Mutating a nanobody against the protease Prp

The starting design is a 115-residue nanobody modelled against the ribosomal processing cysteine protease Prp from Lachnospiraceae. It lies across several of the target's strands and the loops beside them, using both its CDR loops and its framework. All structures and changes in binding described here are predictions, not measurements.

The target sequence is: MIRVTVLKDQNLYREFSCIGHAGFDEYGQDIVCAAVSMLVINTINSISSFTKDAISVSSNEEEGRIVCQLPESYSDGCKLLIDSMLLGIREVSEQYGPEFITLTIKEV

The starting nanobody is: QVQLQESGGGLVQPGGSLRLSCAASGSNFDRLDFGWYRQPPGKQREWVATIDSGGNTYYADSVKGRFAISRDNAKNTVYLQMNDLKPEDTAVYYCNADDIHSSSWGQGTQVTVSS

Computed backbone of the complex, before any changes:
Amino acid sequence: MIRVTVLKDQNLYREFSCIGHAGFDEYGQDIVCAAVSMLVINTINSISSFTKDAISVSSNEEEGRIVCQLPESYSDGCKLLIDSMLLGIREVSEQYGPEFITLTIKEV
Amino acid sequence: QVQLQESGGGLVQPGGSLRLSCAASGSNFDRLDFGWYRQPPGKQREWVATIDSGGNTYYADSVKGRFAISRDNAKNTVYLQMNDLKPEDTAVYYCNADDIHSSSWGQGTQVTVSS
Repeated sequence: MIRVTVLKDQNLYREFSCIGHAGFDEYGQDIVCAAVSMLVINTINSISSFTKDAISVSSNEEEGRIVCQLPESYSDGCKLLIDSMLLGIREVSEQYGPEFITLTIKEV
Repeated sequence: QVQLQESGGGLVQPGGSLRLSCAASGSNFDRLDFGWYRQPPGKQREWVATIDSGGNTYYADSVKGRFAISRDNAKNTVYLQMNDLKPEDTAVYYCNADDIHSSSWGQGTQVTVSS
């Protein structure tokens, strides 16, 4: 199972994370976990490659955790890339259900 | 970091009930997401139920309708009510707490369903 968490301050994204609890999943669930992780990683790489926004990224391989922190203000391109990522994650979450993936959006 | 302590496990006959508790300390309990996981003998740990900080609940198909997760923010405690227990529910049950930067796990409590 993979867990995606987004912290928002009203309409501003502050942080997001992706956690795969490796070693719990049956075959097939690992494929969904890998696909969602790649979507998150591609979004982070796209922000770095296509915008000048200063994001901070950390990871922990043992937890399968990636965390991305956003600057106080960020470009429209950064916002679009994050919105695009969440569109894909939300669709996967609705199709497969919480045994595979959860998406939680929290107000800070 | 949050510290988690499970309790309430034990031996019960099939069809019986147990209520597990997970006491959390050293954290902002209200902002955490909590889950119950279990590890059956000789198997990998598997997800059972989740309750997020907004109070939404989610269940594995194998326990849906029999188990109920809840949280008491005043007592900093998460519960798992387990009804209509089956031998397949025999496992060590672990409480988990997640925030965006870290995960915390308890030590586990043994649940054994046997006649």

Numbering is sequential along each chain and follows no antibody scheme. On the strands, the nanobody's Asp33 in CDR1 forms salt bridges with the target's Arg3 and Lys106, and Asp98 in CDR3 also pairs with Arg3. The rest of CDR3 runs past the target's Leu7, Glu15, Ser17 and Arg65, making several hydrogen bonds to that arginine. The nanobody's Tyr37, Arg45, Trp47 and Tyr58 cover a loop region formed by the target's Met1, Phe24, Pro98 and Glu99.

Each variant is built on, and compared with, the best design up to that point, called the parent sequence. Mutations are always in the nanobody.

The first variant is Y58L+D98N. Tyr58 in CDR2 rests against the target's Pro98, while Asp98 holds its salt bridge to the target's Arg3. Predicted affinity is much lower, and the nanobody has no reliable placement on the target. Leucine gives up a flat ring that suits a proline surface, and asparagine gives up the negative charge that suits an arginine. Either loss could matter, and this variant cannot separate them.

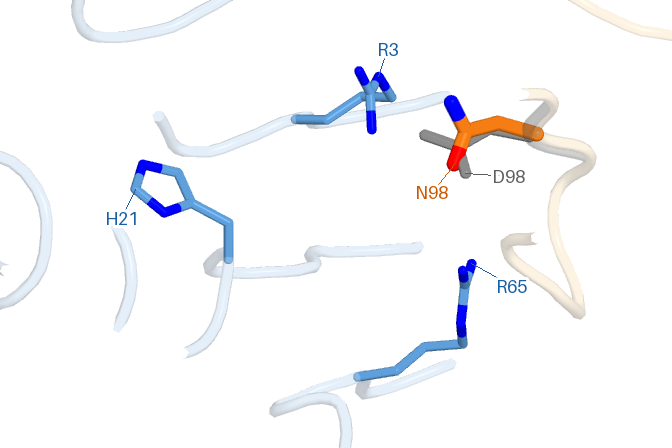
The D98N mutation beside the target's Arg3, His21 and Arg65, with the old side chain in gray, the new one in orange and target residues in blue. Here and below, any dashes link polar atoms that lie close in one sampled model; the discussion ignores those that don't recur across predictions.

S53H changes a CDR2 serine that only grazes the target's Lys106. It is predicted to destabilize the complex greatly. No dependable binding geometry emerges, so the reason has to be inferred: a bulky ring with no negative charge may be a poor neighbour for the lysine. A position that makes little contact can still be sensitive to what is put there.

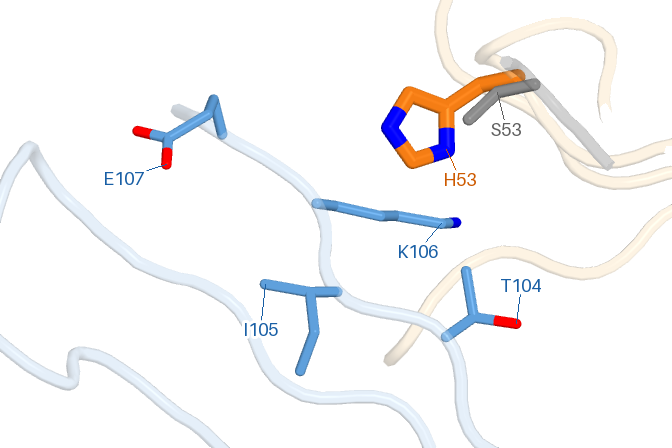
S53H near the target's Thr104, Ile105, Lys106 and Glu107.

I100A shortens a CDR3 residue that lies against the target's Leu7, Glu15, Phe16 and Ser17 and hydrogen bonds to Arg65 through its backbone. The result is a large drop in predicted affinity, with the nanobody's position left uncertain. Alanine can make the same backbone bond in principle, so the likelier problem is that a lone methyl group covers too little of the strand surface.

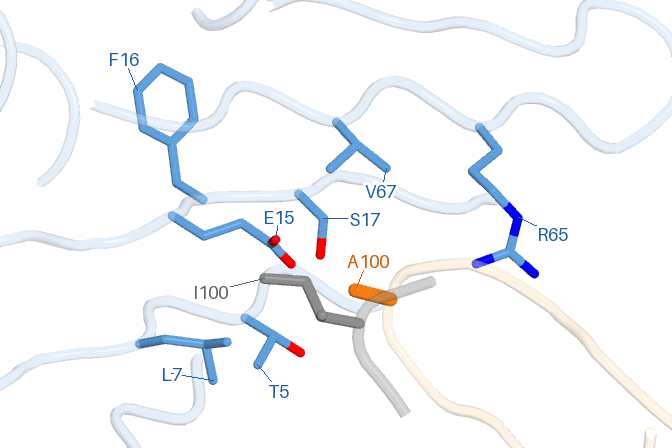
I100A among the target's Leu7, Glu15, Phe16, Ser17 and Arg65.

Two residues along, S102L replaces a serine whose backbone hydrogen bonds to the target's Arg65. This mutation is predicted to destabilize the complex severely, and no convincing arrangement of the two proteins is found. The original contact does not use the side chain, so it offers no direct explanation. Perhaps a larger residue disturbs the shape that CDR3 adopts around the arginine.

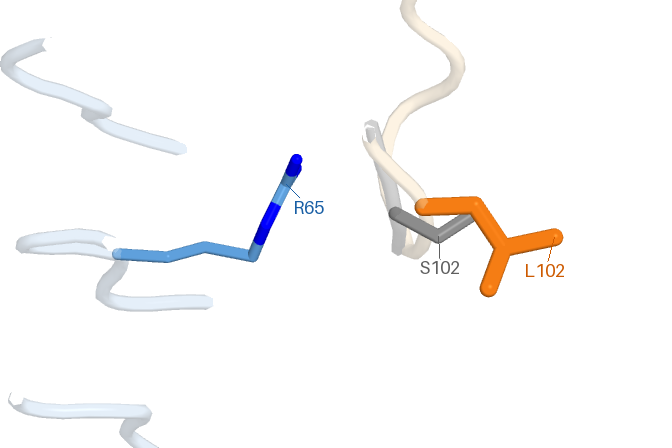
S102L next to the target's Arg65.

R31W+D33W puts two tryptophans into CDR1. In the parent, the backbone of Arg31 hydrogen bonds to the target's Lys106, and Asp33 pairs with both Arg3 and Lys106. Predicted affinity falls sharply, and the variant cannot be placed with confidence. Removing an acid from between two basic residues is a plausible cause, as is crowding by two large rings, but the effect belongs to the pair of mutations.

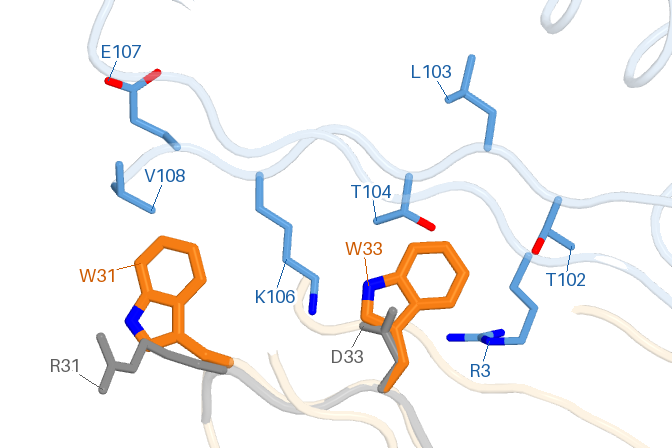
R31W+D33W laid onto the parent's pose, near the target's Arg3, Thr104 and Lys106.

D30R reverses the charge of a CDR1 residue that has no lasting contact with the target. Predicted affinity is essentially unchanged, and the parent sequence is kept. The new arginine does not engage the target either, which probably explains why its charge matters so little. Elsewhere, Asp98 gains a salt bridge to the target's Arg65, while Tyr37 loses touch with the target's Met1 and Arg45 with its Phe24, all with no clear net effect.

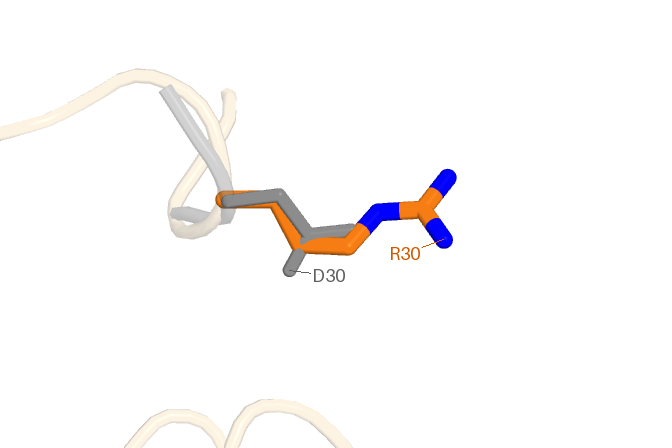
D30R, with no target residue close enough to be drawn.

S102E+S103Q alters two adjacent CDR3 serines, both hydrogen bonded to the target's Arg65, the first through its backbone. Together the mutations are predicted to be strongly destabilizing, and the modelled complex is too uncertain to read contacts from. A glutamate near an arginine sounds attractive, but a salt bridge needs suitable geometry as well as opposite charges. The result fits the idea that this stretch prefers small residues, although neither mutation can be singled out.

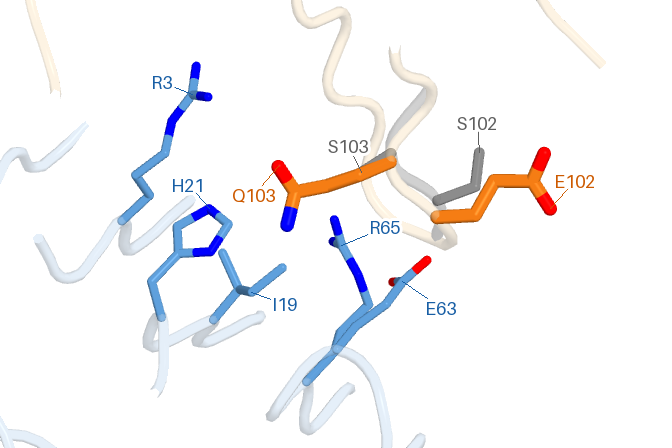
S102E+S103Q beside the target's Arg3, Ile19, His21, Glu63 and Arg65.

S53D+I100Q changes the serine at the edge of the target's Lys106 and the isoleucine lying on its Leu7, Glu15, Phe16 and Ser17. Predicted affinity is higher, and this variant becomes the parent sequence. Asp53 now presses against Lys106 and forms a salt bridge with it. Gln100 keeps the backbone bond to Arg65 but lies against the target's Thr5 instead.

The surroundings adjust as well. Asp98 adds a salt bridge to the target's Arg65, and His101 settles against Glu15 and gains a backbone bond to Arg65. The nanobody's Arg31 and Asp99 lose their backbone bonds to the target, and Tyr37 loses contact with the target's Met1. Aspartate plausibly offers the lysine a charge partner that histidine could not, and glutamine retains reach that alanine lacked. Neither mutation is tested alone, so the credit is shared.

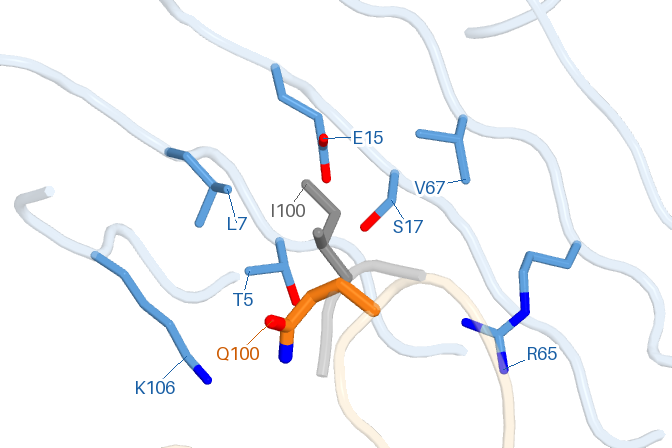
I100Q, with the target's Thr5, Leu7, Glu15, Ser17, Arg65 and Lys106.

D52Y replaces a CDR2 aspartate that just brushes the target's Thr104. The predicted stability of the complex stays about level, and the mutation is not carried forward. Yet the tyrosine lies against the target's Arg3 and Thr104 and hydrogen bonds to Thr102, and the nanobody's Thr50 comes up against Met1. The contacts do not explain the flat result, a reminder that a fuller-looking interface need not be more favorable.

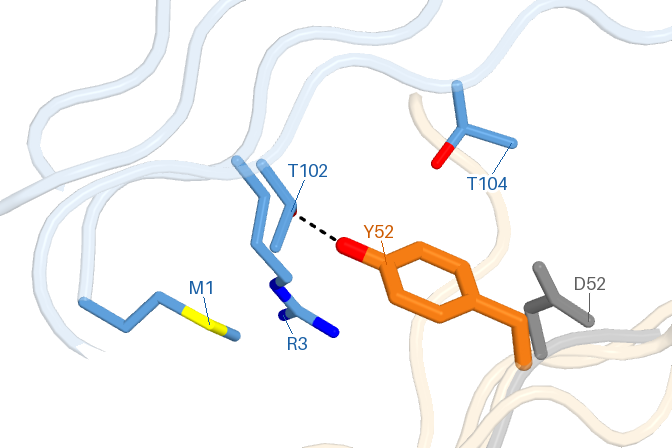
D52Y near the target's Met1, Arg3, Thr102 and Thr104.

T50W enlarges a CDR2 threonine that makes only faint contact with the target's Met1 and Arg3. The mutation is predicted to stabilize the complex and joins the parent sequence. Trp50 now sits firmly against both residues. Its broad ring probably fills space that threonine left open, and an aromatic face is a good partner for both a methionine and the long, flat-ended side chain of an arginine.

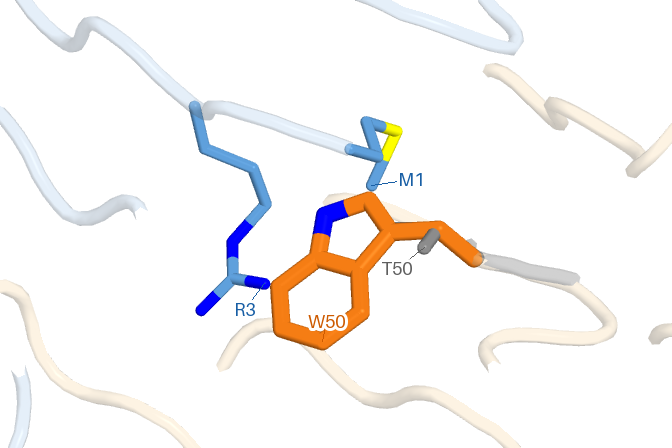
T50W beside the target's Met1 and Arg3.

D98Q acts on the CDR3 aspartate, which in the current parent forms salt bridges with both the target's Arg3 and Arg65. Predicted affinity is far lower, and no trustworthy pose is obtained. Glutamine can still hydrogen bond, but it is neutral and one carbon longer, so either the charge or the fit between the arginines could be responsible.

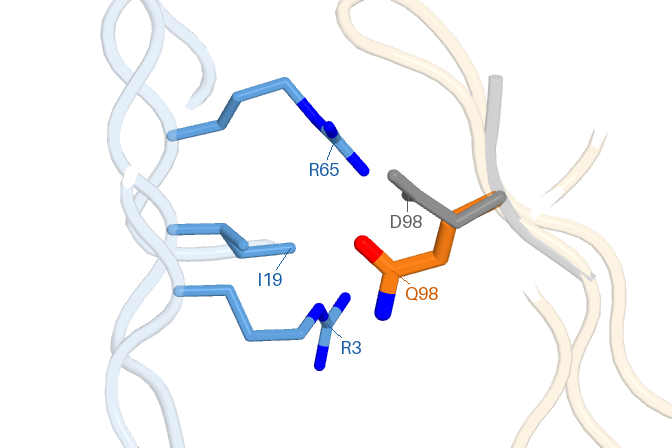
D98Q laid onto the parent's pose, near the target's Arg3, Ile19 and Arg65.

D98N, now on its own, replaces the same doubly paired aspartate with its amide. It is predicted to destabilize the complex heavily, again leaving the binding mode unresolved. Because asparagine nearly matches aspartate in size and shape, this points to the negative charge as the feature that matters. It also suggests that D98N could account for the earlier Y58L+D98N result, though the parent differs and the effect of Y58L remains unknown.

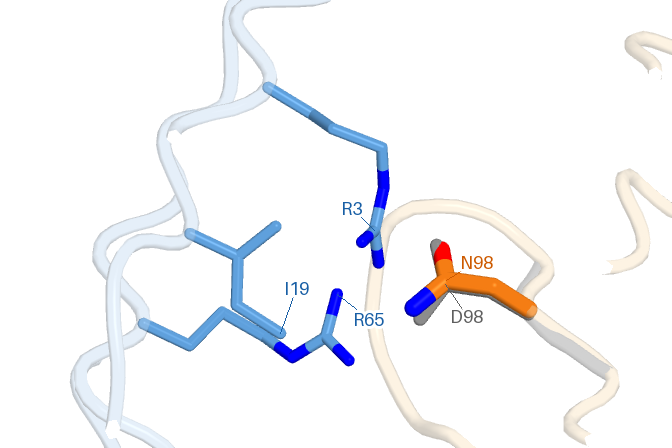
D98N laid onto the parent's pose, with the target's Arg3, Ile19 and Arg65.

D33W, without R31W this time, changes the CDR1 aspartate that in this parent pairs with the target's Lys106. Predicted affinity drops a long way. The tryptophan does find a place against the target's Arg3, but the salt bridge is gone, and the new contact apparently cannot make up for it. The same ring that helps at position 50 does harm here, probably because it displaces a useful charge.

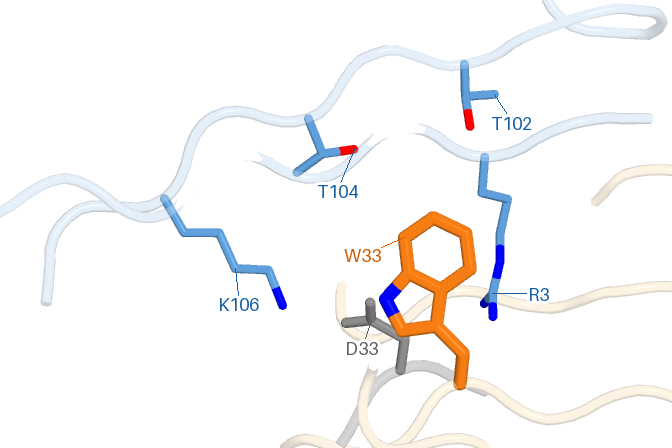
D33W among the target's Arg3, Thr102, Thr104 and Lys106.

D98F puts an aromatic ring in place of the aspartate that links the target's Arg3 and Arg65. A large destabilization is predicted, with no well-defined placement of the nanobody. Phenylalanine can stack against arginine in other settings, but here it would leave two nearby positive charges without their shared counter-charge, and it may crowd them too.

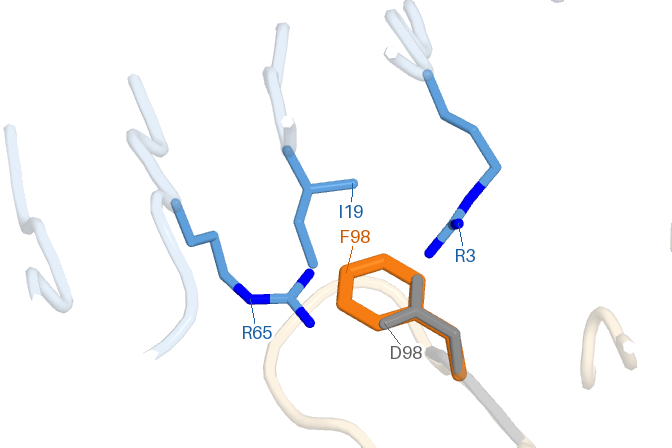
D98F laid onto the parent's pose, beside the target's Arg3, Ile19 and Arg65.

D52T returns to the aspartate in glancing contact with the target's Thr104. This variant has higher predicted affinity and takes over as the parent sequence. Threonine touches Thr104 just as lightly, so the contacts do not account for the gain. Losing the charge is not an obvious answer either, since tyrosine also removed it, in an earlier parent, without benefit. A compact, branched residue may simply suit the local shape of CDR2.

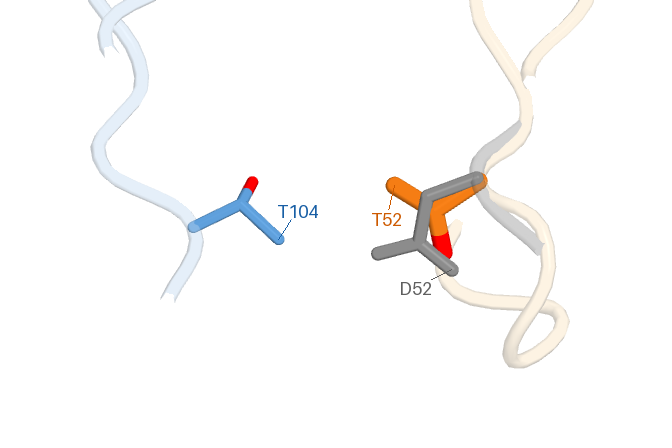
D52T next to the target's Thr104.

S103V replaces a CDR3 serine that hydrogen bonds to the target's Arg65. Predicted affinity is lower, so the serine stays. Valine lies against the target's Glu63 and makes a backbone hydrogen bond to it, and the nanobody's Tyr37 picks up contact with the target's Phe24. The bond to Arg65 is lost, however, and a nonpolar side chain between charged residues is probably a poor exchange for a small hydroxyl.

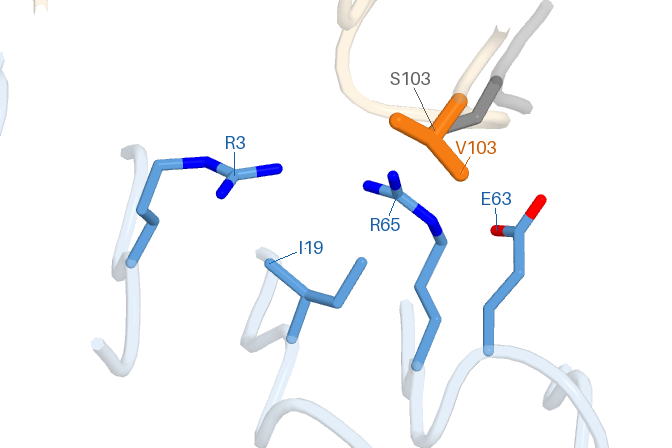
S103V near the target's Arg3, Ile19, Glu63 and Arg65.

D98Y substitutes tyrosine for the aspartate paired with the target's Arg3 and Arg65. The complex is predicted to be much less stable, and its arrangement cannot be established. Adding a hydroxyl to the ring does not appear to stand in for a carboxylate. Asparagine, glutamine, phenylalanine and tyrosine differ widely in size and polarity, and what they share is the missing negative charge.

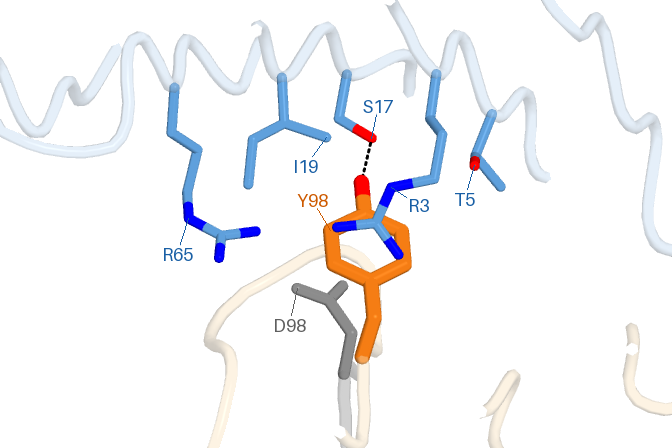
D98Y with the target's Arg3, Thr5, Ser17, Ile19 and Arg65.

The best design overall carries T50W+D52T+S53D+I100Q. Its predicted affinity is much higher than that of the starting nanobody, although the modelled interface is only moderately confident.

Its sequence is: QVQLQESGGGLVQPGGSLRLSCAASGSNFDRLDFGWYRQPPGKQREWVAWITDGGNTYYADSVKGRFAISRDNAKNTVYLQMNDLKPEDTAVYYCNADDQHSSSWGQGTQVTVSS

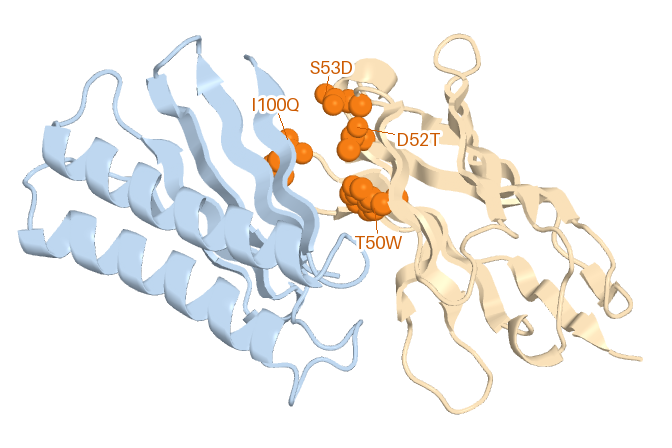
The whole final complex, with the target in pale blue, the nanobody in pale orange and the side chains that differ from the start as orange spheres.

Against this target, the predictions favor well-placed acids facing the basic residues on the strands. The clearest case is the nanobody's Asp98 between the target's Arg3 and Arg65, followed by Asp33 at the target's Lys106. Asp53 reaches the same lysine, though its benefit is seen only together with Gln100.

They also favor a large aromatic at nanobody position 50, over the target's Met1 and Arg3, and threonine at position 52. Position 100 seems to need more reach than alanine gives, and serine remains preferred at 102 and 103, near the target's Arg65. In the final model, His101 hydrogen bonds to the target's Glu15, while Arg45, Trp47, Tyr58 and Trp105 cover its loops around Met1, Phe24, Pro98 and Glu99, but none of these is tested alone.

The changes the predictions disfavor are neutral replacements for Asp98, tryptophan at 33, histidine at 53, and larger residues in place of the CDR3 serines. Bulk appears to help where it fills open space, and to hurt where it costs a salt bridge or a hydrogen bond to the target's basic residues.